The target is an acyl carrier protein from Nocardia cyriacigeorgica, possibly a single domain of a larger chain. The site is a patch of short helices and loops where acidic side chains lie beside a hydrophobic surface.

Target sequence: MRVAQSAPVPAHGRLAGVPEAQRGEIVLDMVRAQAAAVLGHDSGEDIRPDQRFDEIGFDSLGGVEFRNRLSKTTGVQLPSTLLFDHPTPAAVAALVLAKLAPP

The binder is a nanobody of 122 residues, numbered sequentially along the chain rather than by an antibody scheme.

Starting design: QVQLAESGGGLVQAGGSLRLSCAASGRGFSEYSMGWFRQAPGKERDFVAGISRGGRMTYYADSVKGRFTITRDNYKNTLYLQMDSLKPEDTAVYYCKGQEFDPGGTLKYPVWGQGTLVTVSS

Predicted structure:
Amino acid sequence: MRVAQSAPVPAHGRLAGVPEAQRGEIVLDMVRAQAAAVLGHDSGEDIRPDQRFDEIGFDSLGGVEFRNRLSKTTGVQLPSTLLFDHPTPAAVAALVLAKLAPP
Amino acid sequence: QVQLAESGGGLVQAGGSLRLSCAASGRGFSEYSMGWFRQAPGKERDFVAGISRGGRMTYYADSVKGRFTITRDNYKNTLYLQMDSLKPEDTAVYYCKGQEFDPGGTLKYPVWGQGTLVTVSS
């Protein structure tokens, strides 16, 4: 039995009851928050969805940290090629959303 | 659009080193994220290493971390893969790949080289 609402839940639990139209925004905000955390920022507000990670100050170590943080937060296994193949927050969010949805 | 040609493959003993080069011709090398992939006989083409347009971000498959180093020279329009501590399981045809993205971050279809064979003997 899960401890309801008072304990951290995986990302897919955070989407429970969320209309499909809003799930993309939530996942995107999670991606932006993790990118901001890697850069040492307080929030994702300055991380535009279409900015490329190589333009906002990520280096190789930042990319590894971002993937690790996002994987832990979302519960989704993310490939080592994540930021090579998905160079923007919007592209990463689309991948994460797809992996969270049932087939 | 860019055209890619790999070189530097060959036969090497386990524990040895090789340096692969990928010469780009045509336009816009500096706008491409670049990668190295390899294909062993009977297997699918696997990611080895990648590098961002400006070289600030590098990516490595777990199997090559600490042994392989990807670099690029945007002045010479050349991508490199330094391969150290080579193992027999590194034997494959190595391909250079260029990835160009639209302004919105959508991948345009990739550009591939013809490949260069690396054989690592025991």
């Amino acid at each position: 039995m899960r401890v309801a609402q008072s304990a951290p839940v995986p990302a897919h639990g955070r989407l429970a009851g969320v209309p499909e139209a809003q799930r993309g925004e939530i996942v995107l905000d999670m991606v932006r928050a993790q990118a901001a955390a890697v850069l040492g920022h307080d929030s994702g507000e300055d991380i535009r969805p279409d900015q490329r990670f190589d333009e906002i100050g990520f280096d190789s170590l930042g990319g590894v940290e971002f993937r690790n943080r996002l994987s832990k937060t979302t519960g989704v296994q993310l490939p080592s090629t994540l930021l090579f193949d998905h160079p923007t927050p919007a592209a990463v969010a689309a991948l994460v959303l797809a992996k969270l949805a049932p087939p | 659009q860019v055209q890619l040609a790999e070189s530097g493959g060959g036969l090497v003993q386990a524990g040895g080193s090789l340096r692969l080069s990928c010469a780009a011709s045509g336009r816009g090398f500096s706008e491409y994220s670049m990668g190295w992939f390899r294909q062993a006989p009977g297997k699918e083409r696997d990611f080895v290493a990648g590098i961002s347009r400006g070289g600030r971000m590098t990516y490595y498959a777990d199997s090559v971390k600490g042994r392989f180093t990807i670099t690029r020279d945007n002045y010479k329009n050349t991508l490199y893969l330094q391969m150290d501590s080579l193992k027999p399981e590194d034997t494959a045809v190595y391909y250079c790949k260029g990835q160009e993205f639209d302004p919105g971050g959508t991948l345009k279809y990739p550009v591939w080289g013809q490949g260069t064979l690396v054989t690592v003997s025991s």

All structures and binding outcomes here are computed predictions, and none comes from an experiment. At the start, the binder's CDR2 lies along the target from Arg52 to Ser60, its CDR3 reaches Asp85 and Pro87, and its Ser33, Phe47, Tyr59 and Gln99 surround target Phe84. Each variant makes changes to the template, the best design so far, and is compared with it.

What happens with R56P and F101L? In CDR2, Arg56 hydrogen-bonds to target Gly57 and Ser60. In CDR3, Phe101 rests on target Asp85 and Pro87, with a backbone hydrogen bond to target Arg52. Predicted binding is much weaker, and no reliable pose emerges. Proline lacks a backbone NH and may distort CDR2, though either change could be responsible.

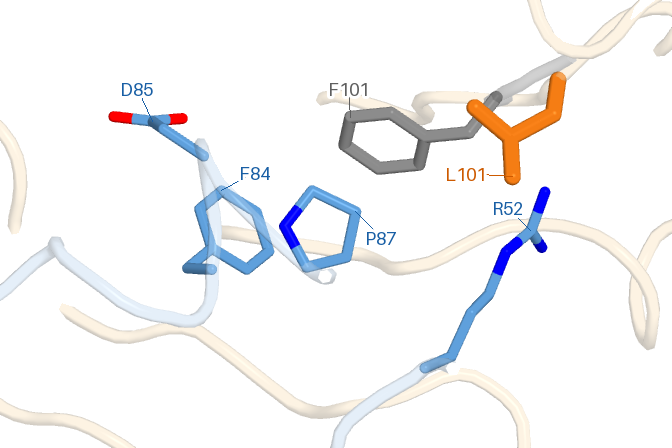
F101L, laid onto the template's pose near target Arg52, Phe84, Asp85 and Pro87, with the old side chain gray, the new one orange and target residues blue. In every panel, a dashed line is a polar contact in that particular model; the description keeps to bonds found in a majority of the models.

How does F101L fare alongside S52G? The binder's Ser52, in CDR2, sits against target Asp54, and Phe101 covers target Asp85 and Pro87. The pair makes predicted binding much weaker, with no dependable placement. Glycine may loosen CDR2 while leucine offers less flat surface than the ring.

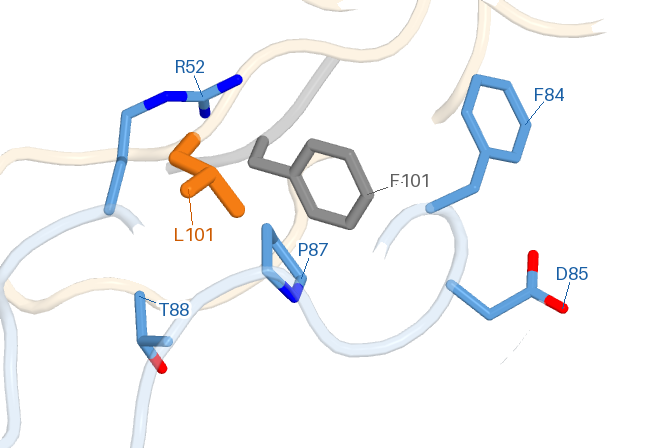
F101L beside target Arg52, Phe84, Asp85, Pro87 and Thr88.

What if S52G is paired with Y59P? Besides Ser52's contact with target Asp54, this alters Tyr59, at the end of CDR2, which leans on target Leu83 and Phe84. Predicted binding is far weaker, and the complex is uncertain. Proline removes a ring from a hydrophobic patch and probably disturbs the binder's strand.

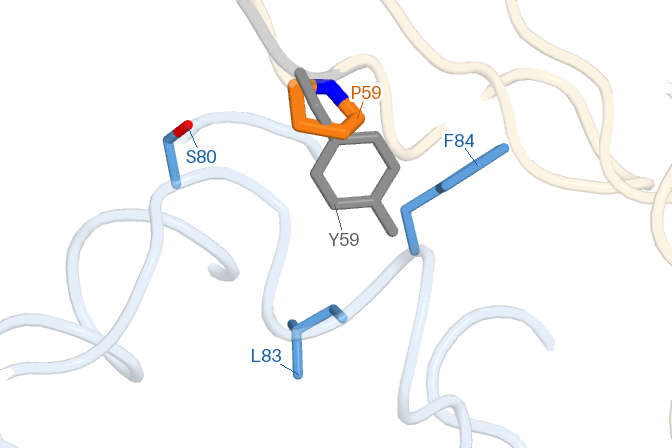
Y59P near target Ser80, Leu83 and Phe84.

What do S52F and F101R do? They replace the small serine against target Asp54 and the ring over target Asp85 and Pro87. Much weaker binding is predicted, without a trustworthy pose. Phenylalanine may be too bulky at 52, and arginine at 101 could be repelled by target Arg52. The template remains the starting design.

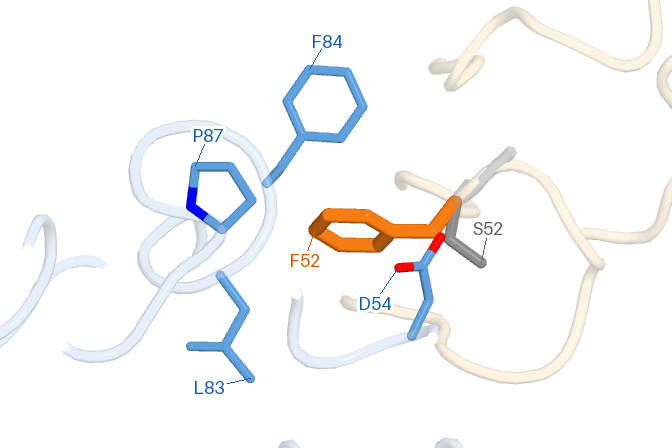
S52F among target Asp54, Leu83, Phe84 and Pro87.

And R56E with G105L? Arg56 bonds to target Gly57 and Ser60, while Gly105 in CDR3 only grazes target Pro87, Thr88 and Ala91. Predicted binding becomes much weaker, and the binder finds no clear position. Glutamate brings negative charge toward target Asp54 and Asp59, a plausible cost, and leucine may crowd the CDR3 turn.

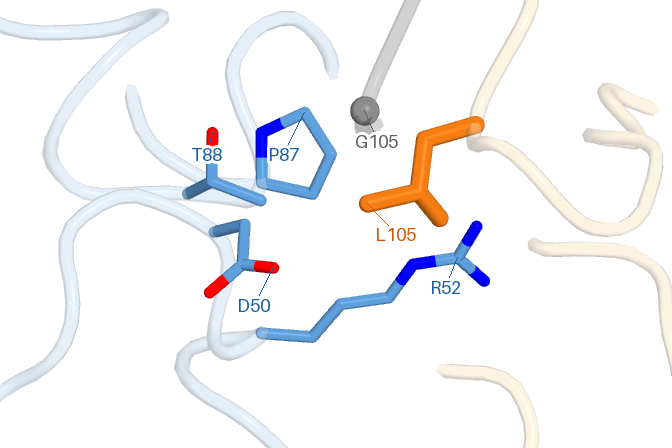
G105L, laid onto the template's pose near target Asp50, Arg52, Pro87 and Thr88.

What comes of S33D and Q99R? Ser33 in CDR1 and Gln99 in CDR3 both touch target Phe84, and Gln99 also hydrogen-bonds to its backbone. Predicted binding is about the same, so the template stays. Asp33 forms a salt bridge with target Arg52, and Arg99 forms one with target Asp85 while keeping the backbone bond. However, binder Arg53 loses its bridge to target Asp54, and Arg56 loses bonds to target Gly57 and Ser60. Gains and losses may cancel.

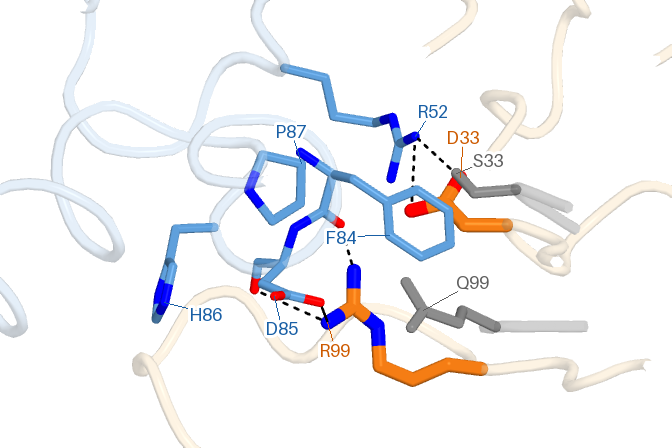
Q99R and S33D with target Arg52, Phe84, Asp85, His86 and Pro87.

How do T58E and F101L work together? Thr58 in CDR2 hydrogen-bonds to target Ser60 through both backbone and side chain, and Phe101 lies on target Asp85 and Pro87. This variant has weaker predicted binding. Glu58 keeps only the backbone bond. Leu101 touches target Arg52 and Pro87 but loses the Asp85 contact and the bond to Arg52. Also gone are Arg53's bridge to target Asp54 and Gln99's bond to target Phe84. A looser CDR3 fit, or an extra acid near target Asp59, could explain the loss.

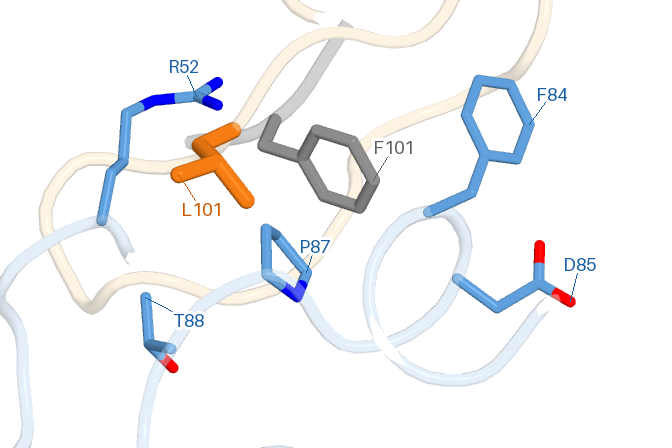
F101L with target Arg52, Phe84, Asp85, Pro87 and Thr88 around it.

What about Y59W and F101H? Tyr59 contacts target Leu83 and Phe84, and Phe101 contacts target Arg52, Asp85 and Pro87. Predicted binding is much stronger, and this variant becomes the template. Trp59 extends its reach to target Thr81, while His101 stays on Pro87 and hydrogen-bonds to the backbone of Asp85. Binder Ser52 gains a bond to target Asp54, although Arg53's bridge to Asp54 and one Arg56 bond to target Ser60 disappear. A broader ring on the hydrophobic patch and a polar ring at its edge may both contribute.

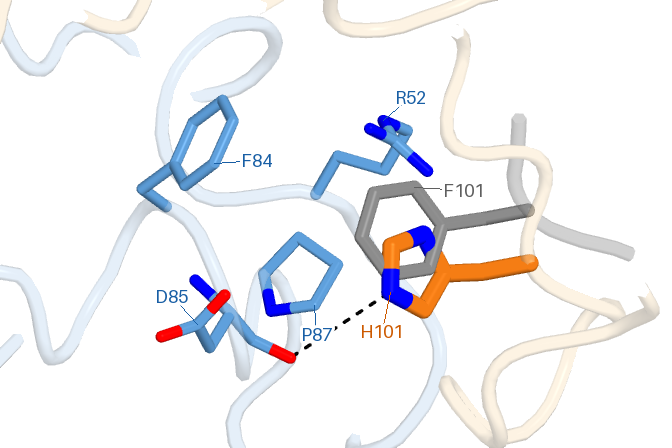
F101H next to target Arg52, Phe84, Asp85 and Pro87.

What follows from R56T and W59Y? Arg56 now shares a backbone-to-backbone hydrogen bond with target Ser60, and Trp59 covers target Thr81, Leu83 and Phe84. Binding is predicted to be far weaker, with no settled pose. The starting design docked with tyrosine at 59, so suspicion falls more on threonine, which lacks arginine's reach and positive charge.

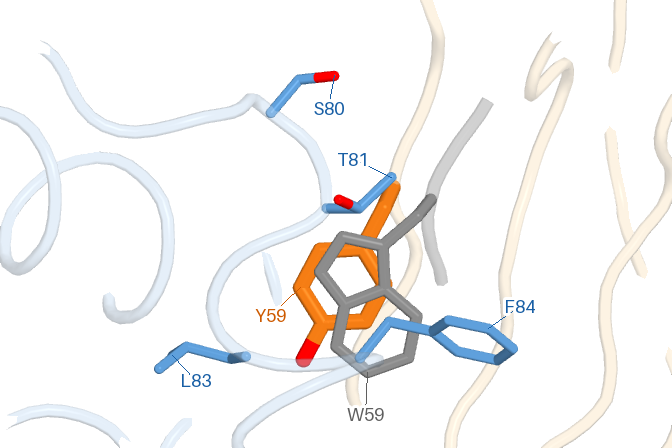
W59Y near target Ser80, Thr81, Leu83 and Phe84.

How does the binder respond to I51P and T58E? Ile51 in CDR2 only brushes target Phe84, and Thr58's backbone bonds to target Ser60. The result is much weaker predicted binding and no credible complex. Glu58 allowed a pose earlier, so proline may be the larger problem, disrupting the strand that supports CDR2.

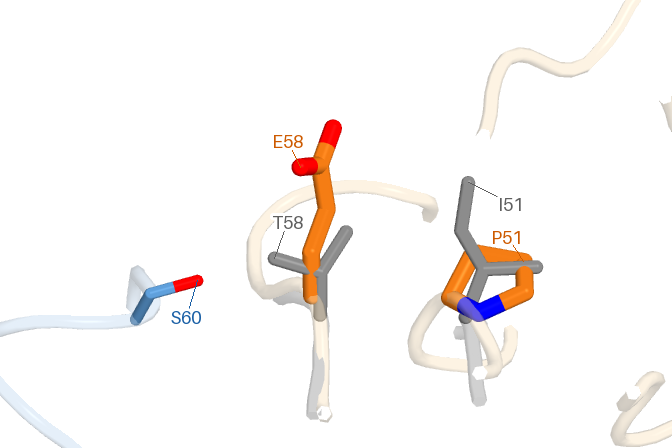
T58E and I51P, laid onto the template's pose with target Ser60.

What is the effect of S52Y and P103R? Ser52 touches and hydrogen-bonds to target Asp54, while Pro103 in CDR3 lightly meets target Asp50 and Thr88. Predicted binding is much weaker, and the placement is unreliable. Like phenylalanine, tyrosine may not fit at 52, and losing proline could also relax the shape of CDR3.

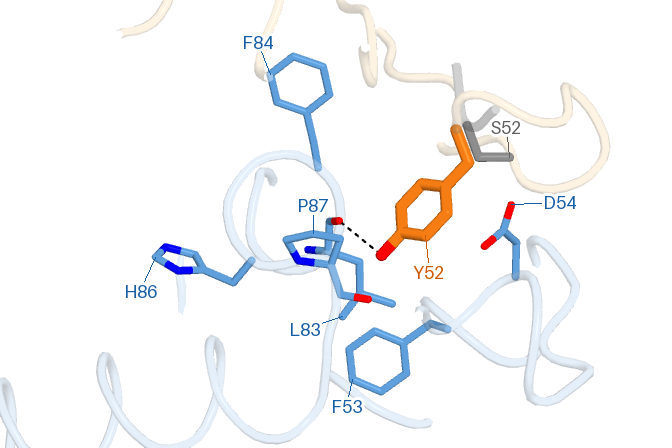
S52Y among target Phe53, Asp54, Leu83, Phe84, His86 and Pro87.

Where do G104N and P110E lead? Both are in CDR3, where Gly104's backbone hydrogen-bonds to target Thr88 and Pro110 has no lasting target contact. Stronger binding is predicted, and both changes enter the template. Asn104 loses that bond and merely skims target Thr88, Ala90 and Ala91, while Glu110 makes no stable contact. The contacts do not explain the gain, though an effect on loop shape is possible.

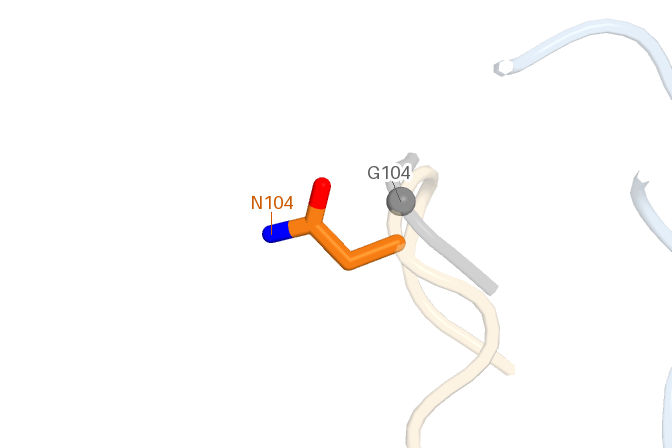
G104N, with no target residue close enough to be drawn.

What do E31K and S33D bring to CDR1? Glu31 has no persistent target contact, and Ser33 now only grazes target Phe84. Predicted binding is stronger, and the pair is carried forward. Asp33 rests on Phe84 and forms a salt bridge with target Arg52, while Lys31 remains without a steady partner. Binder Arg56 gains a bond to the backbone of target Asp54, but Ser52's bond to Asp54 and a backbone bond from His101 to target Arg52 are lost. The bridge plausibly helps, yet it also appeared with Q99R without a net gain, so Lys31's charge may matter too on this acidic target.

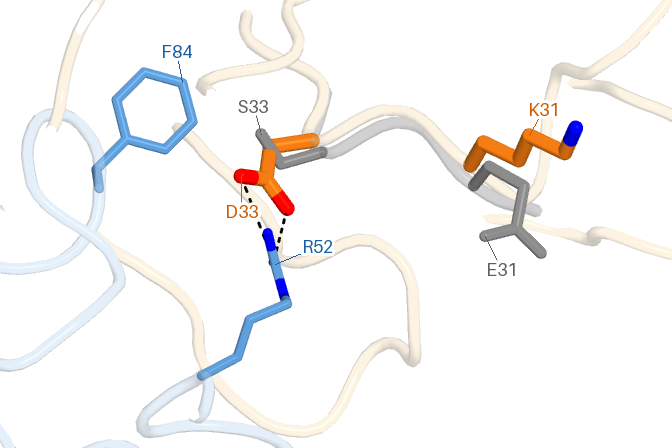
S33D and E31K with target Arg52 and Phe84.

What if W59Y and H101F restore the original rings? Trp59 lies on target Leu83 and Phe84, and His101 touches target Asp85 and Pro87 while bonding to Asp85's backbone. The reversal leaves predicted binding weaker. Tyr59 and Phe101 touch the same residues, and framework Phe37 now meets target Phe84. However, the Asp85 bond is gone, as is a backbone bond from binder Pro103 to target Thr88. This supports the tryptophan and histidine as a pair without separating their roles.

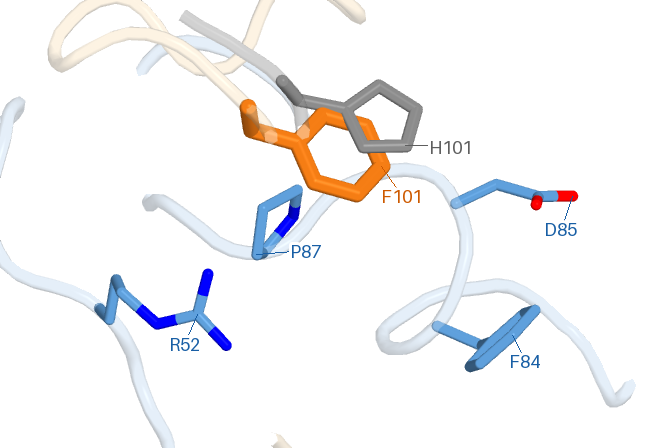
H101F beside target Arg52, Phe84, Asp85 and Pro87.

How do T58L and H101Y compare with the template? Thr58 makes two hydrogen bonds to target Ser60, and His101 bonds to target Asp85's backbone and touches Pro87. Predicted binding is essentially unchanged, and neither change is kept. Leu58 retains the backbone bond. Tyr101 preserves the packing and hydrogen-bonds to Asp85, as Gln99 now does too. Threonine's hydroxyl may be dispensable, and another polar ring seems able to serve at 101.

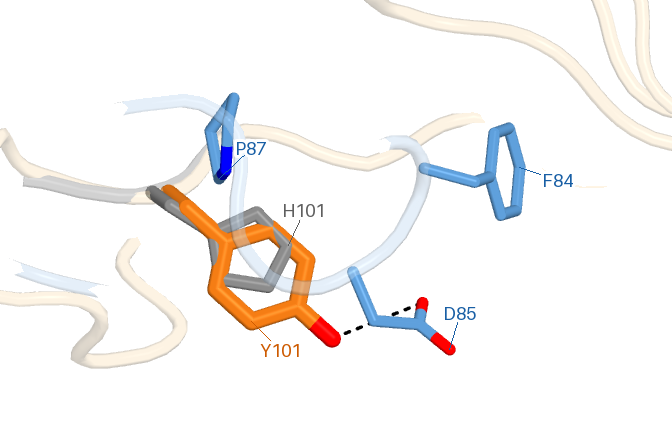
H101Y with target Phe84, Asp85 and Pro87.

What happens when R53Y accompanies H101L? Arg53 in CDR2 forms a salt bridge with target Glu55 but also presses against the like-charged target Arg52. His101 bonds to target Asp85's backbone. Here predicted binding is weaker. Tyr53 touches Arg52 and Glu55, trading the bridge for a hydrogen bond. Leu101 contacts Asp85 and Pro87 without bonding, and Trp59 regains target Thr81. The two lost polar interactions probably outweigh any relief from repulsion.

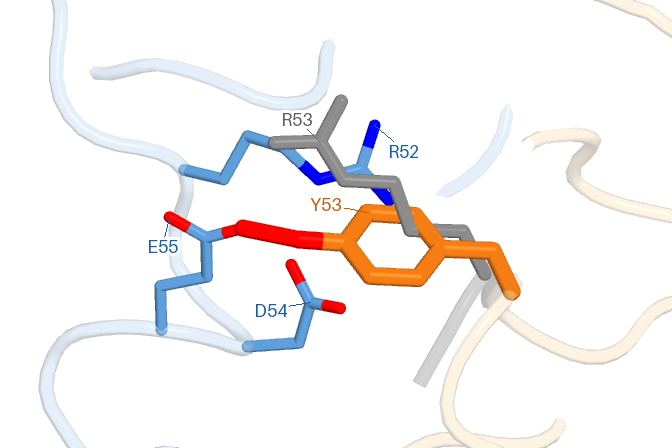
R53Y near target Arg52, Asp54 and Glu55.

And what of G54H with W59M? Gly54 in CDR2 sits at the fringe of target Asp54, and Trp59 covers target Leu83 and Phe84. The prediction is for weaker binding. His54 only brushes target Asp54 and Glu55, and Met59 keeps both hydrophobic partners. Binder Phe37 gains contact with target Phe84, and Gln99 bonds to target Asp85. Methionine may cover the patch less well than a broad ring, or histidine may strain a turn suited to glycine.

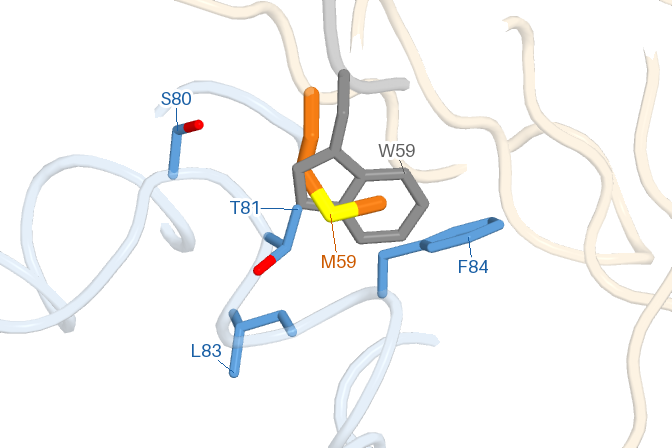
W59M near target Ser80, Thr81, Leu83 and Phe84.

The best design overall is the template carrying E31K, S33D, Y59W, F101H, G104N and P110E. Its predicted binding is much stronger than that of the starting design, and its interface is modelled with confidence.

Final design: QVQLAESGGGLVQAGGSLRLSCAASGRGFSKYDMGWFRQAPGKERDFVAGISRGGRMTWYADSVKGRFTITRDNYKNTLYLQMDSLKPEDTAVYYCKGQEHDPNGTLKYEVWGQGTLVTVSS

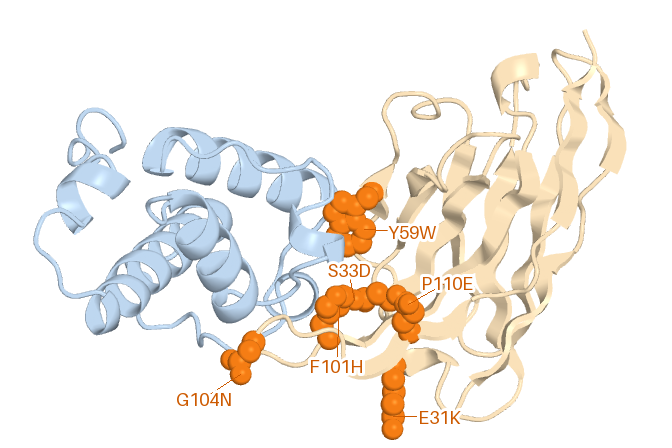
The whole final complex, with the target pale blue, the binder pale orange and side chains that differ from the start as orange spheres.

What does this target want from a binder? The predictions favor hydrophobic cover for target Leu83 and Phe84, supplied by binder Phe47, Met57 and a large aromatic at 59, preferably tryptophan. Beside it, they favor a hydrogen-bonding ring at binder position 101, histidine or perhaps tyrosine, against target Asp85 and Pro87. Binder Gln99 bonds to the backbone of target Phe84, and Pro103 reaches target Asp50 and Thr88.

Around this core, the predictions favor complementary charges: binder Asp33 toward target Arg52, Arg53 toward target Glu55, and Arg56 by target Asp54. They also favor the small serine at binder position 52 and a backbone at 58 that can bond to target Ser60. Lys31, Asn104 and Glu110 belong to the best design without a clear contact role.

The predictions argue against prolines in CDR2, glycine or bulky rings at 52, replacing Arg56, glutamate at 58 and leucine at 101. Because every variant carries two changes, each of these preferences is an inference from pairs.